# Fitting a helical minibinder to a MazF family protein

The surface this binder covers, on a bacterial MazF family transcriptional regulator, is largely hydrophobic. It runs from valine, leucine and phenylalanine side chains on the target's strands to the end of a helix and the loop beyond, with charged residues along the edges.

Target sequence: MRRGEVYRTRERVSERGGKPGFYVVVSRTFVAEHEDVSTVVCAPVYGEVLGLTTEVVLGPEDGLPRTSAIRCDFLTLMFKTKLTHFVSTLSATKLAQLNRALAHALELPLGPGSIAPFR

The starting binder is a three-helix design of 73 residues: MSFREEIKRLASSKYKGFSTETLEKILEGVQKAREILEEKIKKNEGKFSEEILDEFIFLFIMALLIRMELEQQ

Computed backbone of the complex, before any changes:
């Protein structure tokens, strides 16, 4: 798994909608090489596009059923076992957009600082 | 709910048994490491490599877990 890979969950974890979730891998944080432990850092993909600088718009060209947005403001740790279906790898253009959206969400010296919100 | 609870469990799993004082010292070190990376970006006219971005993500997750554990103490 590496940054820019899009996965789908096998099980529904959403309280609404009842559909599989799509997640984009953003980092291999907390992976232990010797035991396949077992988390990665992901950004979820949501069906609504809010127009935030921390979003990346995806569509069918990225393997999504419709226009959606990666939410880099909602970085999460996911167990690898929940990312059951590989969907696609982002194009170089979308990966560059992802890196910029992550930079905004992490408050790199491209903008003022704040901590990403918890839900 | 499972999303936030999973992060709480990871924080406790990683930092259980650390004193508040020790966690605060580690968090201070994380913040200093972040400042070093920010200076690298500023010296490079706001440009950053994917490797530097990975380091920021790692530092962000460490700080998140430490702060979450501190809140539970």
């Amino acid at each position: 798994m590496r940054r820019g890979e899009v996965y789908r969950t096998r099980e529904r974890v959403s309280e609404r909608g009842g559909k599989p979730g799509f997640y984009v891998v953003v980092s291999r944080t907390f992976v232990a090489e010797h035991e396949d432990v077992s988390t990665v850092v992901c950004a979820p993909v949501y069906g609504e596009v809010l127009g935030l600088t921390t979003e990346v718009v995806l569509g069918p060209e990225d393997g999504l059923p419709r226009t959606s947005a990666i939410r880099c403001d909602f970085l999460t740790l996911m167990f690898k076992t929940k990312l059951t279906h590989f969907v696609s790898t982002l194009s170089a253009t979308k990966l560059a957009q992802l890196n910029r959206a992550l930079a905004h969400a992490l408050e790199l010296p491209l903008g003022p600082g704040s901590i990403a919100p918890f839900r | 709910m499972s999303f936030r609870e999973e992060i709480k469990r990871l924080a406790s799993s990683k930092y259980k048994g650390f004193s508040t004082e020790t966690l605060e010292k580690i968090l201070e070190g994380v913040q200093k490491a972040r400042e070093i990376l920010e200076e690298k970006i500023k010296k490079n006219e706001g440009k950053f490599s994917e490797e530097i971005l990975d380091e920021f993500i790692f530092l962000f997750i460490m700080a998140l877990l430490i702060r979450m554990e501190l809140e539970q103490q």

Every structure and binding change described here is a computed prediction, unconfirmed by measurement.

Initially, binder helix 1 touches target F79, helix 2 follows target residues L106 to P109, and helix 3 covers a patch including target V41, L75 and L102. Each variant is built from, and compared with, the best design so far, called the parent sequence.

## 1. R4E, R34K and K47N

Binder R34, on helix 2, hydrogen bonds to the backbone of target L106 and E107, while R4 and K47 make no lasting contact. With these mutations, predicted binding appears diminished, and the parent sequence stays.

None of the new residues holds onto the target. Lysine keeps the charge at position 34, so the backbone bonds probably depend on arginine's longer reach and branched guanidinium group.

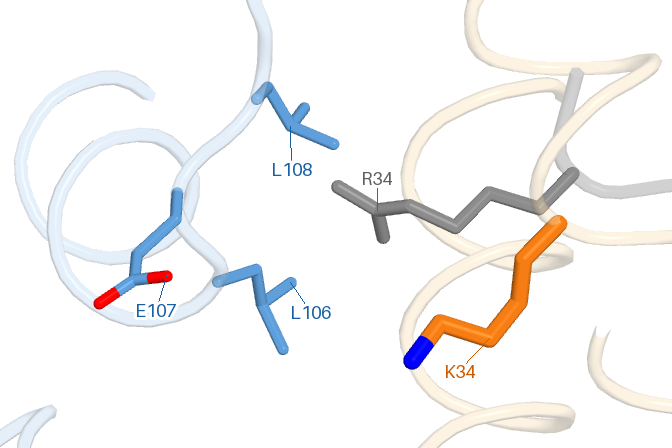
R34K near target L106, E107 and L108, with the old side chain gray, the new one orange and target residues blue. Only one of the repeated predictions is pictured each time, with dashes for its possible hydrogen bonds; some don't hold up in repeat predictions, and the text doesn't count them.

## 2. I26V, F56M and F60W

On binder helix 3, F56 rests against target L108, and F60 against target L75 and L106. Binder I26 lies outside the interface. This mutant is expected to bind more avidly and becomes the parent sequence.

M56 retains target L108, while W60 keeps its predecessor's partners and adds target V41. The larger indole ring may fill this hydrophobic patch better, though its effect is not isolated.

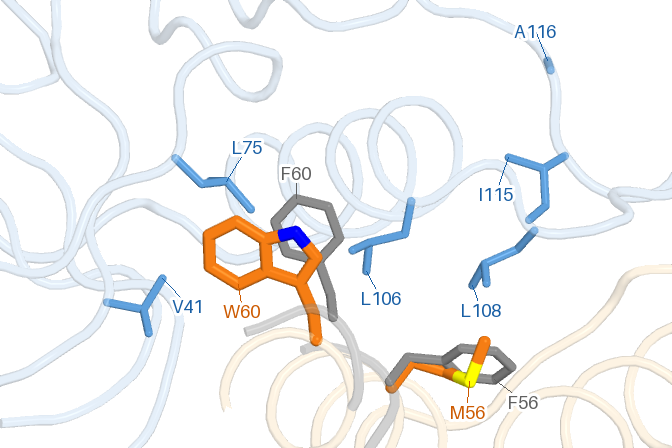
F60W and F56M with target V41, L75, L106 and L108.

## 3. I57D and F58W

Midway along helix 3, binder I57 contacts target V26 and V41, and F58 contacts target F30. The variant shows greatly reduced predicted binding and is dropped.

No reliable complex emerges. Burying a charged aspartate between valines is a likely cost, and the bulkier tryptophan may add to it.

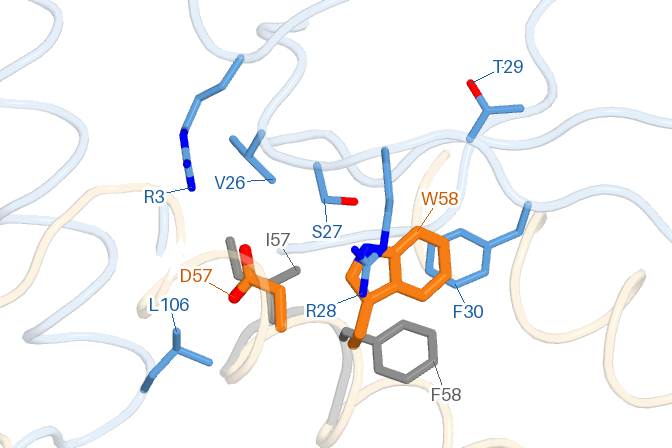
I57D and F58W overlaid on the parent's pose, near target V26, S27 and F30.

## 4. F3I and S13G

On binder helix 1, F3 leans on target L77 and M78, and S13 grazes target H34. With both mutations present, modelled binding appears weaker, so neither is kept.

I3 contacts target M78 and F79 but gives up L77, and G13 has no steady partner. Glycine may also loosen the helix.

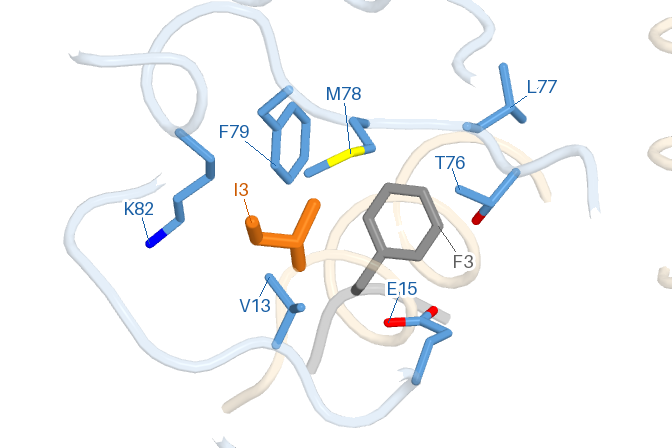
F3I beside target L77, M78 and F79.

## 5. R34N and M56Y

Binder R34 hydrogen bonds to the backbone of target L106, and M56 sits against target L108. The mutant is predicted to bind far less avidly than the parent sequence, which stands.

Its placement on the target is uncertain. Asparagine is probably too short to replace arginine's bond, and tyrosine brings a hydroxyl to a nonpolar contact.

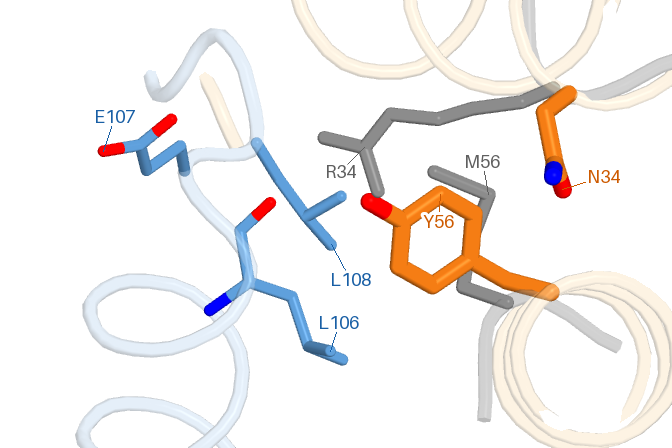
M56Y and R34N overlaid on the parent's pose, near target L106, E107 and L108.

## 6. E38K and I41V

On binder helix 2, E38 touches target P109, and I41 touches target L108 and P109. The variant shows improved predicted binding and is carried forward.

Both new residues preserve those contacts, and binder K38 and R34 each form a salt bridge with target E107. Replacing a negative charge with a positive one beside this glutamate is the likeliest benefit, although the smaller valine may contribute.

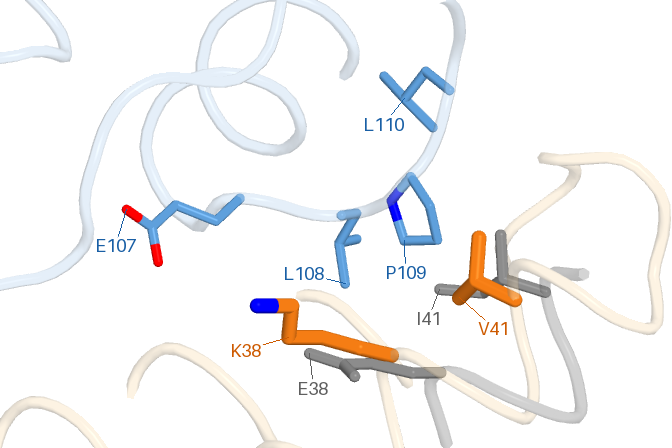
E38K and I41V along target E107, L108 and P109.

## 7. E6M, K42R and E69Q

Binder E6, on helix 1, lies against target F79, and K42, on helix 2, against target P109. Binder E69 has no stable contact. With these mutations, computed binding appears enhanced, and all three join the parent sequence.

M6 spreads across target L77, M78 and F79, while R42 keeps the proline contact and Q69 stays clear. A flexible, nonpolar methionine plausibly suits this greasy strand better than glutamate.

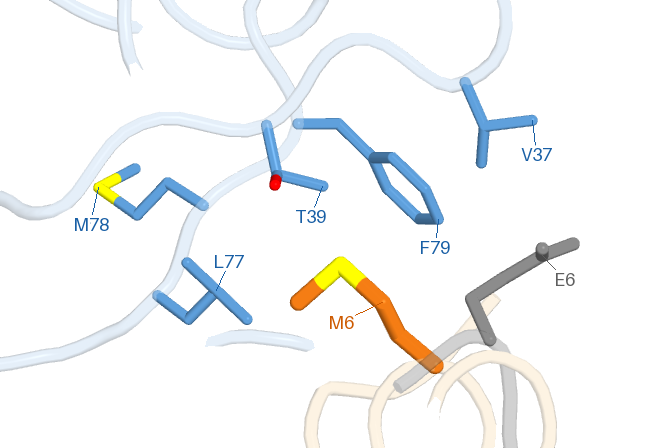
E6M beside target L77, M78 and F79.

## 8. G46I and I61M

G46, in the binder loop after helix 2, brushes target P109 and L110. I61, on helix 3, contacts target V41. The mutant is expected to bind much less avidly and is set aside.

M61 reaches target V31, V41 and L77, but I46 finds no partner, and binder R34 loses its bonds to target L106 and E107. The loop may need a backbone shape that glycine adopts easily and isoleucine resists.

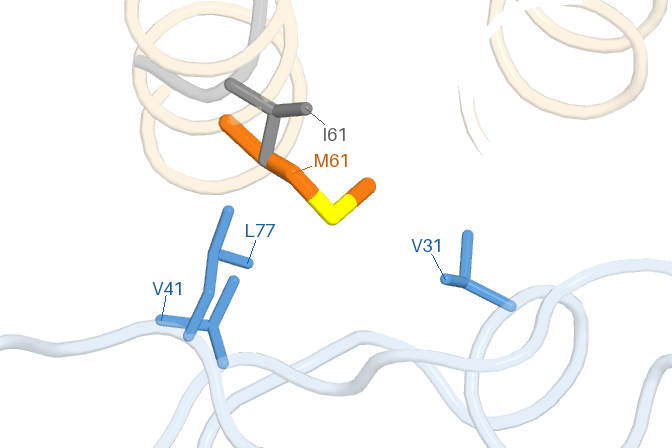
I61M with target V31, V41 and L77.

## 9. L10S, E45M and F48W

Binder L10, on helix 1, touches target L77. In the loop, E45 skims target L110, and F48 nestles among target N99, A103, L108 and L110. This variant shows sharply reduced predicted binding and is not kept.

W48 adds target R100 and A116, and M45 grazes target S114. However, S10 disengages, binder V41 leaves target L108, and E50 loses a salt bridge to target R3. The larger ring may displace its neighbors.

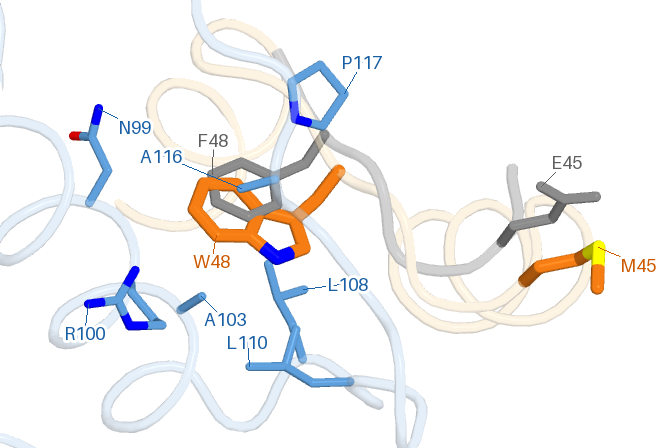
F48W and E45M near target N99, R100, A103, L108 and L110.

## 10. V41L, R42D and F48Y

Binder V41, R42 and F48 together cover target L108, P109 and L110, with F48 also reaching the target helix. With these mutations, modelled binding appears greatly diminished, and the parent sequence remains.

There is no dependable pose to interpret. Leucine's different branching, the reversed charge or tyrosine's hydroxyl could each disturb the fit.

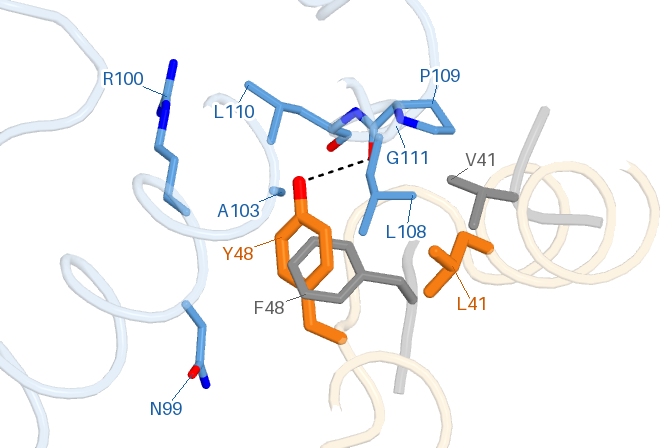
F48Y and V41L overlaid on the parent's pose, near target A103, L108, P109 and L110.

## 11. I7F and K38E

Binder I7, on helix 1, contacts target L77, while K38 pairs with target E107 and touches P109. The mutant is predicted to bind less avidly and is discarded.

The binder shifts, and F7 meets target F30 instead. E38 keeps the proline contact, but the salt bridges from binder positions 34 and 38 disappear. This supports a preference for positive charge near target E107, though I7F may share the blame.

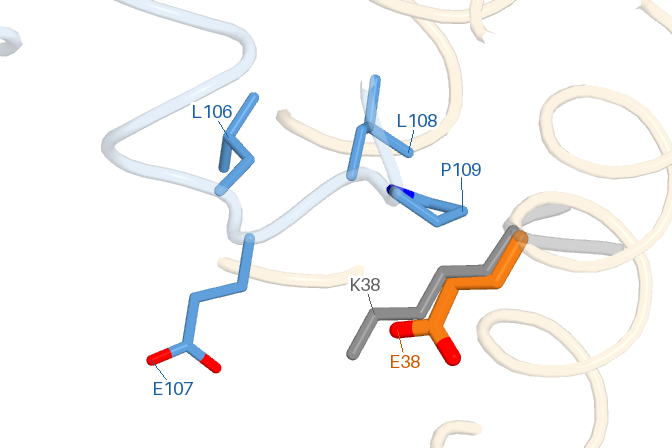
K38E beside target E107 and P109.

## 12. G46W, F48M and E50A

Binder G46 lightly touches target P109 and L110, F48 spans target N99, A103, L108 and L110, and E50, early in helix 3, forms a salt bridge with target R3. The variant shows much weaker computed binding and goes no further.

W46 makes no lasting contact, M48 touches only target L108 and I115, and A50 trades the salt bridge for contact with target F118. Binder R34 also loses its backbone bond, as it did alongside G46I, again suggesting a structural role for the glycine.

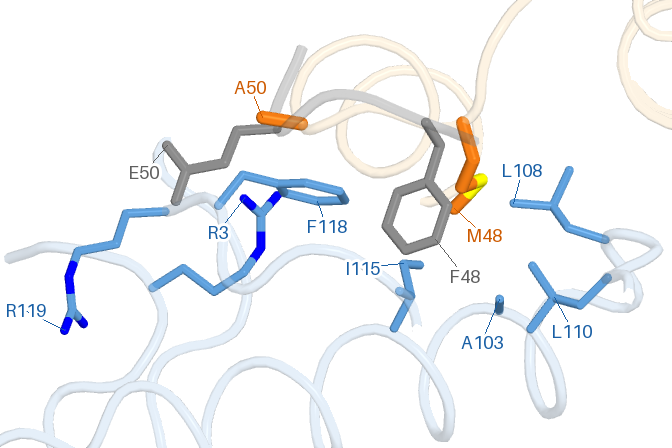
F48M and E50A with target R3, L108, I115 and F118.

## 13. M1W, M6F and V41R

Binder M1 touches target F79, M6 lies along target L77 to F79, and binder V41 meets target L108 and P109. With these mutations, predicted binding appears severely diminished, so none is retained.

The complex cannot be placed with confidence. Arginine may be too long and polar for valine's site, and rigid rings may fit the strand less readily than methionines.

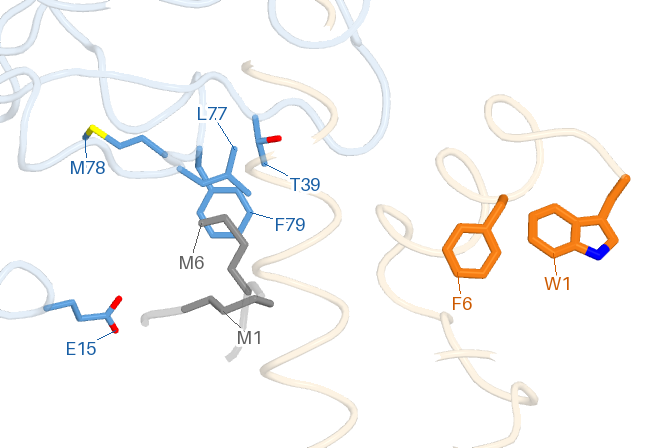
M6F and M1W overlaid on the parent's pose, near target L77, M78 and F79.

## 14. K38N, F48W and E50F

Binder K38 and E50 form salt bridges with target E107 and R3, respectively, and F48 sits by target A103 and L108. This mutant is expected to bind far less avidly, leaving the parent sequence in place.

Its contacts are too uncertain to read. Removing both charges is probably costly, and tryptophan may again crowd position 48.

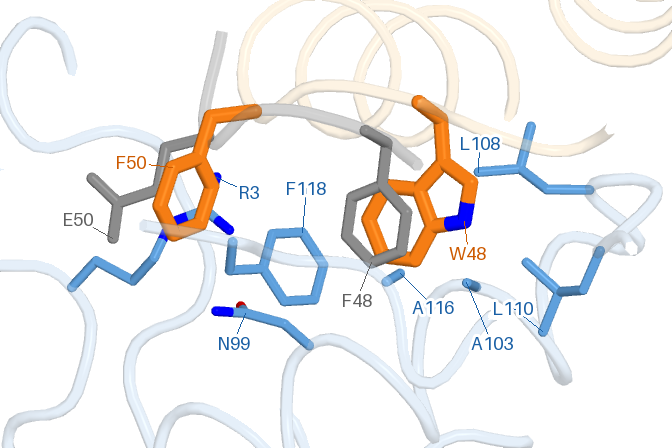
F48W and E50F near target R3, N99, A103 and L108.

## 15. L53Q, M56Y and I57M

Along binder helix 3, L53 contacts target R3, N99, L102 and A103, M56 contacts target L106 and L108, and I57 contacts target V26 and V41. The variant shows greatly reduced predicted binding and is rejected.

No convincing pose results. Reshaping this hydrophobic face while adding polar groups likely spoils its fit, but no single mutation can be blamed.

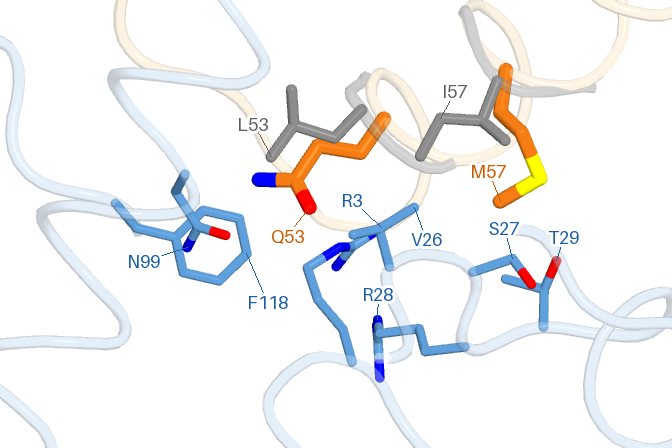
L53Q and I57M overlaid on the parent's pose, near target R3, V26 and N99.

## 16. M1K, S2E and I57A

At the binder's N terminus, M1 touches target F79 and S2 has no steady partner. Binder I57 sits against target V26 and V41. With these mutations, modelled binding appears much diminished, and the parent sequence holds.

Neither K1 nor E2 engages, and A57 only grazes the hydrophobic patch. The binder shifts, shedding helix 1 contacts with target T76, L77 and F79. Alanine probably leaves a gap that isoleucine fills.

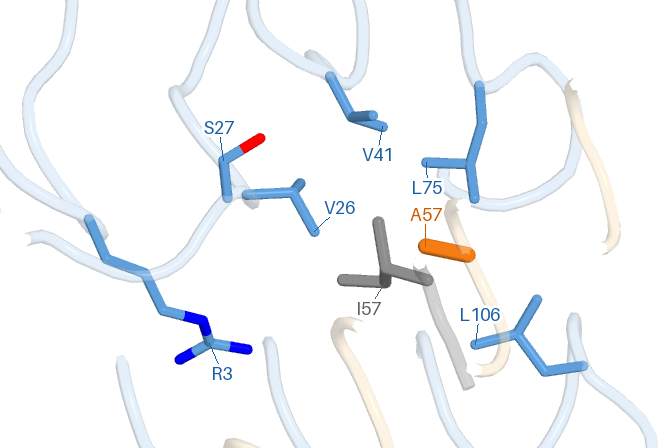
I57A among target V26, V41, L75 and L106.

## 17. M6R and I61V

Binder M6 covers target L77, M78 and F79, and I61 touches target V41. The mutant is predicted to bind about as well as the parent sequence, which is retained.

R6 keeps only target F79, V61 moves to target F30 and L77, and binder F3 and I7 pick up target F79. These gains and losses may cancel, suggesting some tolerance at both positions.

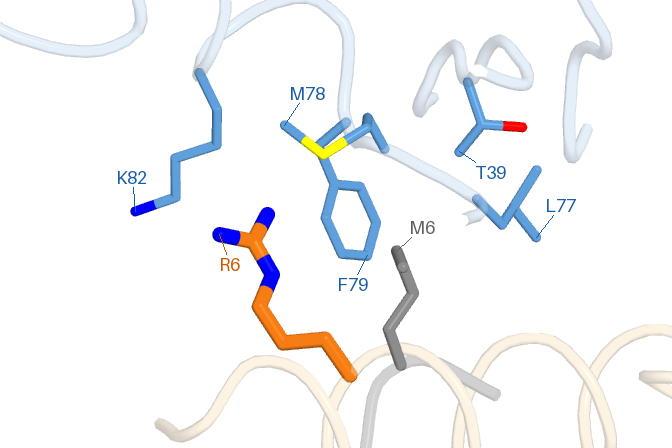
M6R beside target L77, M78 and F79.

## 18. F3N, I7L and I61K

Binder F3 rests on target T76 and L77, I7 on target L77, and I61 on target V41. The variant shows improved predicted binding and becomes the parent sequence.

N3 hydrogen bonds to the backbone of target L77 and F79 and touches M78, while L7 contacts target L77 and F79. K61 hydrogen bonds to target T39 and lies against L77. The polar side chains probably work here because each finds a bonding partner, though the three mutations are not tested separately.

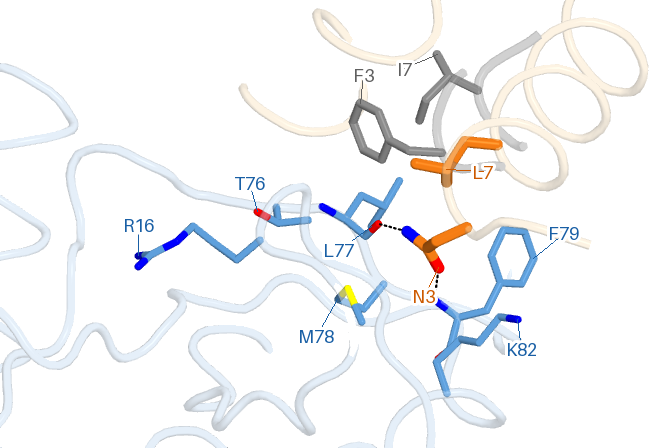
F3N and I7L along target T76, L77, M78 and F79.

## The final design

Variant 18 is the best overall and is predicted to bind far better than the starting design, with a confidently modelled interface. It combines the mutations of variants 2, 6, 7 and 18.

Final sequence: MSNREMLKRLASSKYKGFSTETLEKVLEGVQKAREILKEKVRKNEGKFSEEILDEMIFLWKMALLIRMQLEQQ

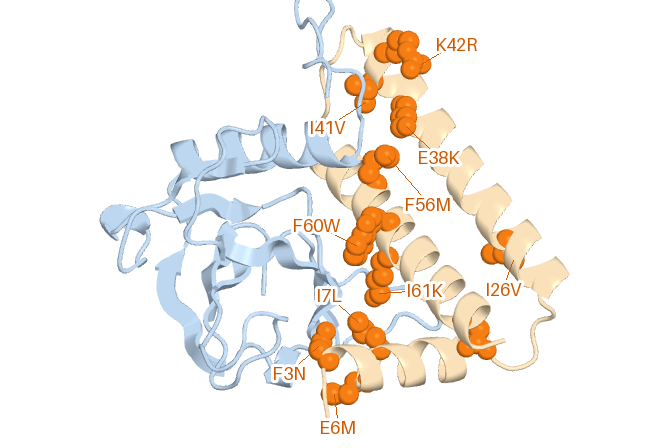
The final complex, with the target pale blue, the binder pale orange and side chains that differ from the start as orange spheres.

## What this target wants from a binder

The predictions favor a hydrophobic face on binder helix 3: L53 against target L102 and A103, M56 against target L106 and L108, I57 against target V26 and V41, and a large aromatic, W60, over target V41 and L75. At its edge, binder E50 bonds to target N99, and D54 pairs with target R3 and R28.

On helix 2, they favor arginine at 34 and lysine at 38 facing target E107, with a compact valine at 41, followed by glycine at 46 and phenylalanine at 48 in the loop. Around target L77 to F79, they favor nonpolar packing from binder L7, L10 and the more tolerant position 6, plus hydrogen bonds from N3 to the target backbone and from K61 to target T39.

Because the mutations come in groups, individual roles remain inferences. Still, the predictions argue against charging or shrinking binder position 57, putting long or charged residues at 41 or an acid at 38, and replacing R34, G46 or F48. Extra contacts from a bigger side chain seem to help little when established ones nearby are lost.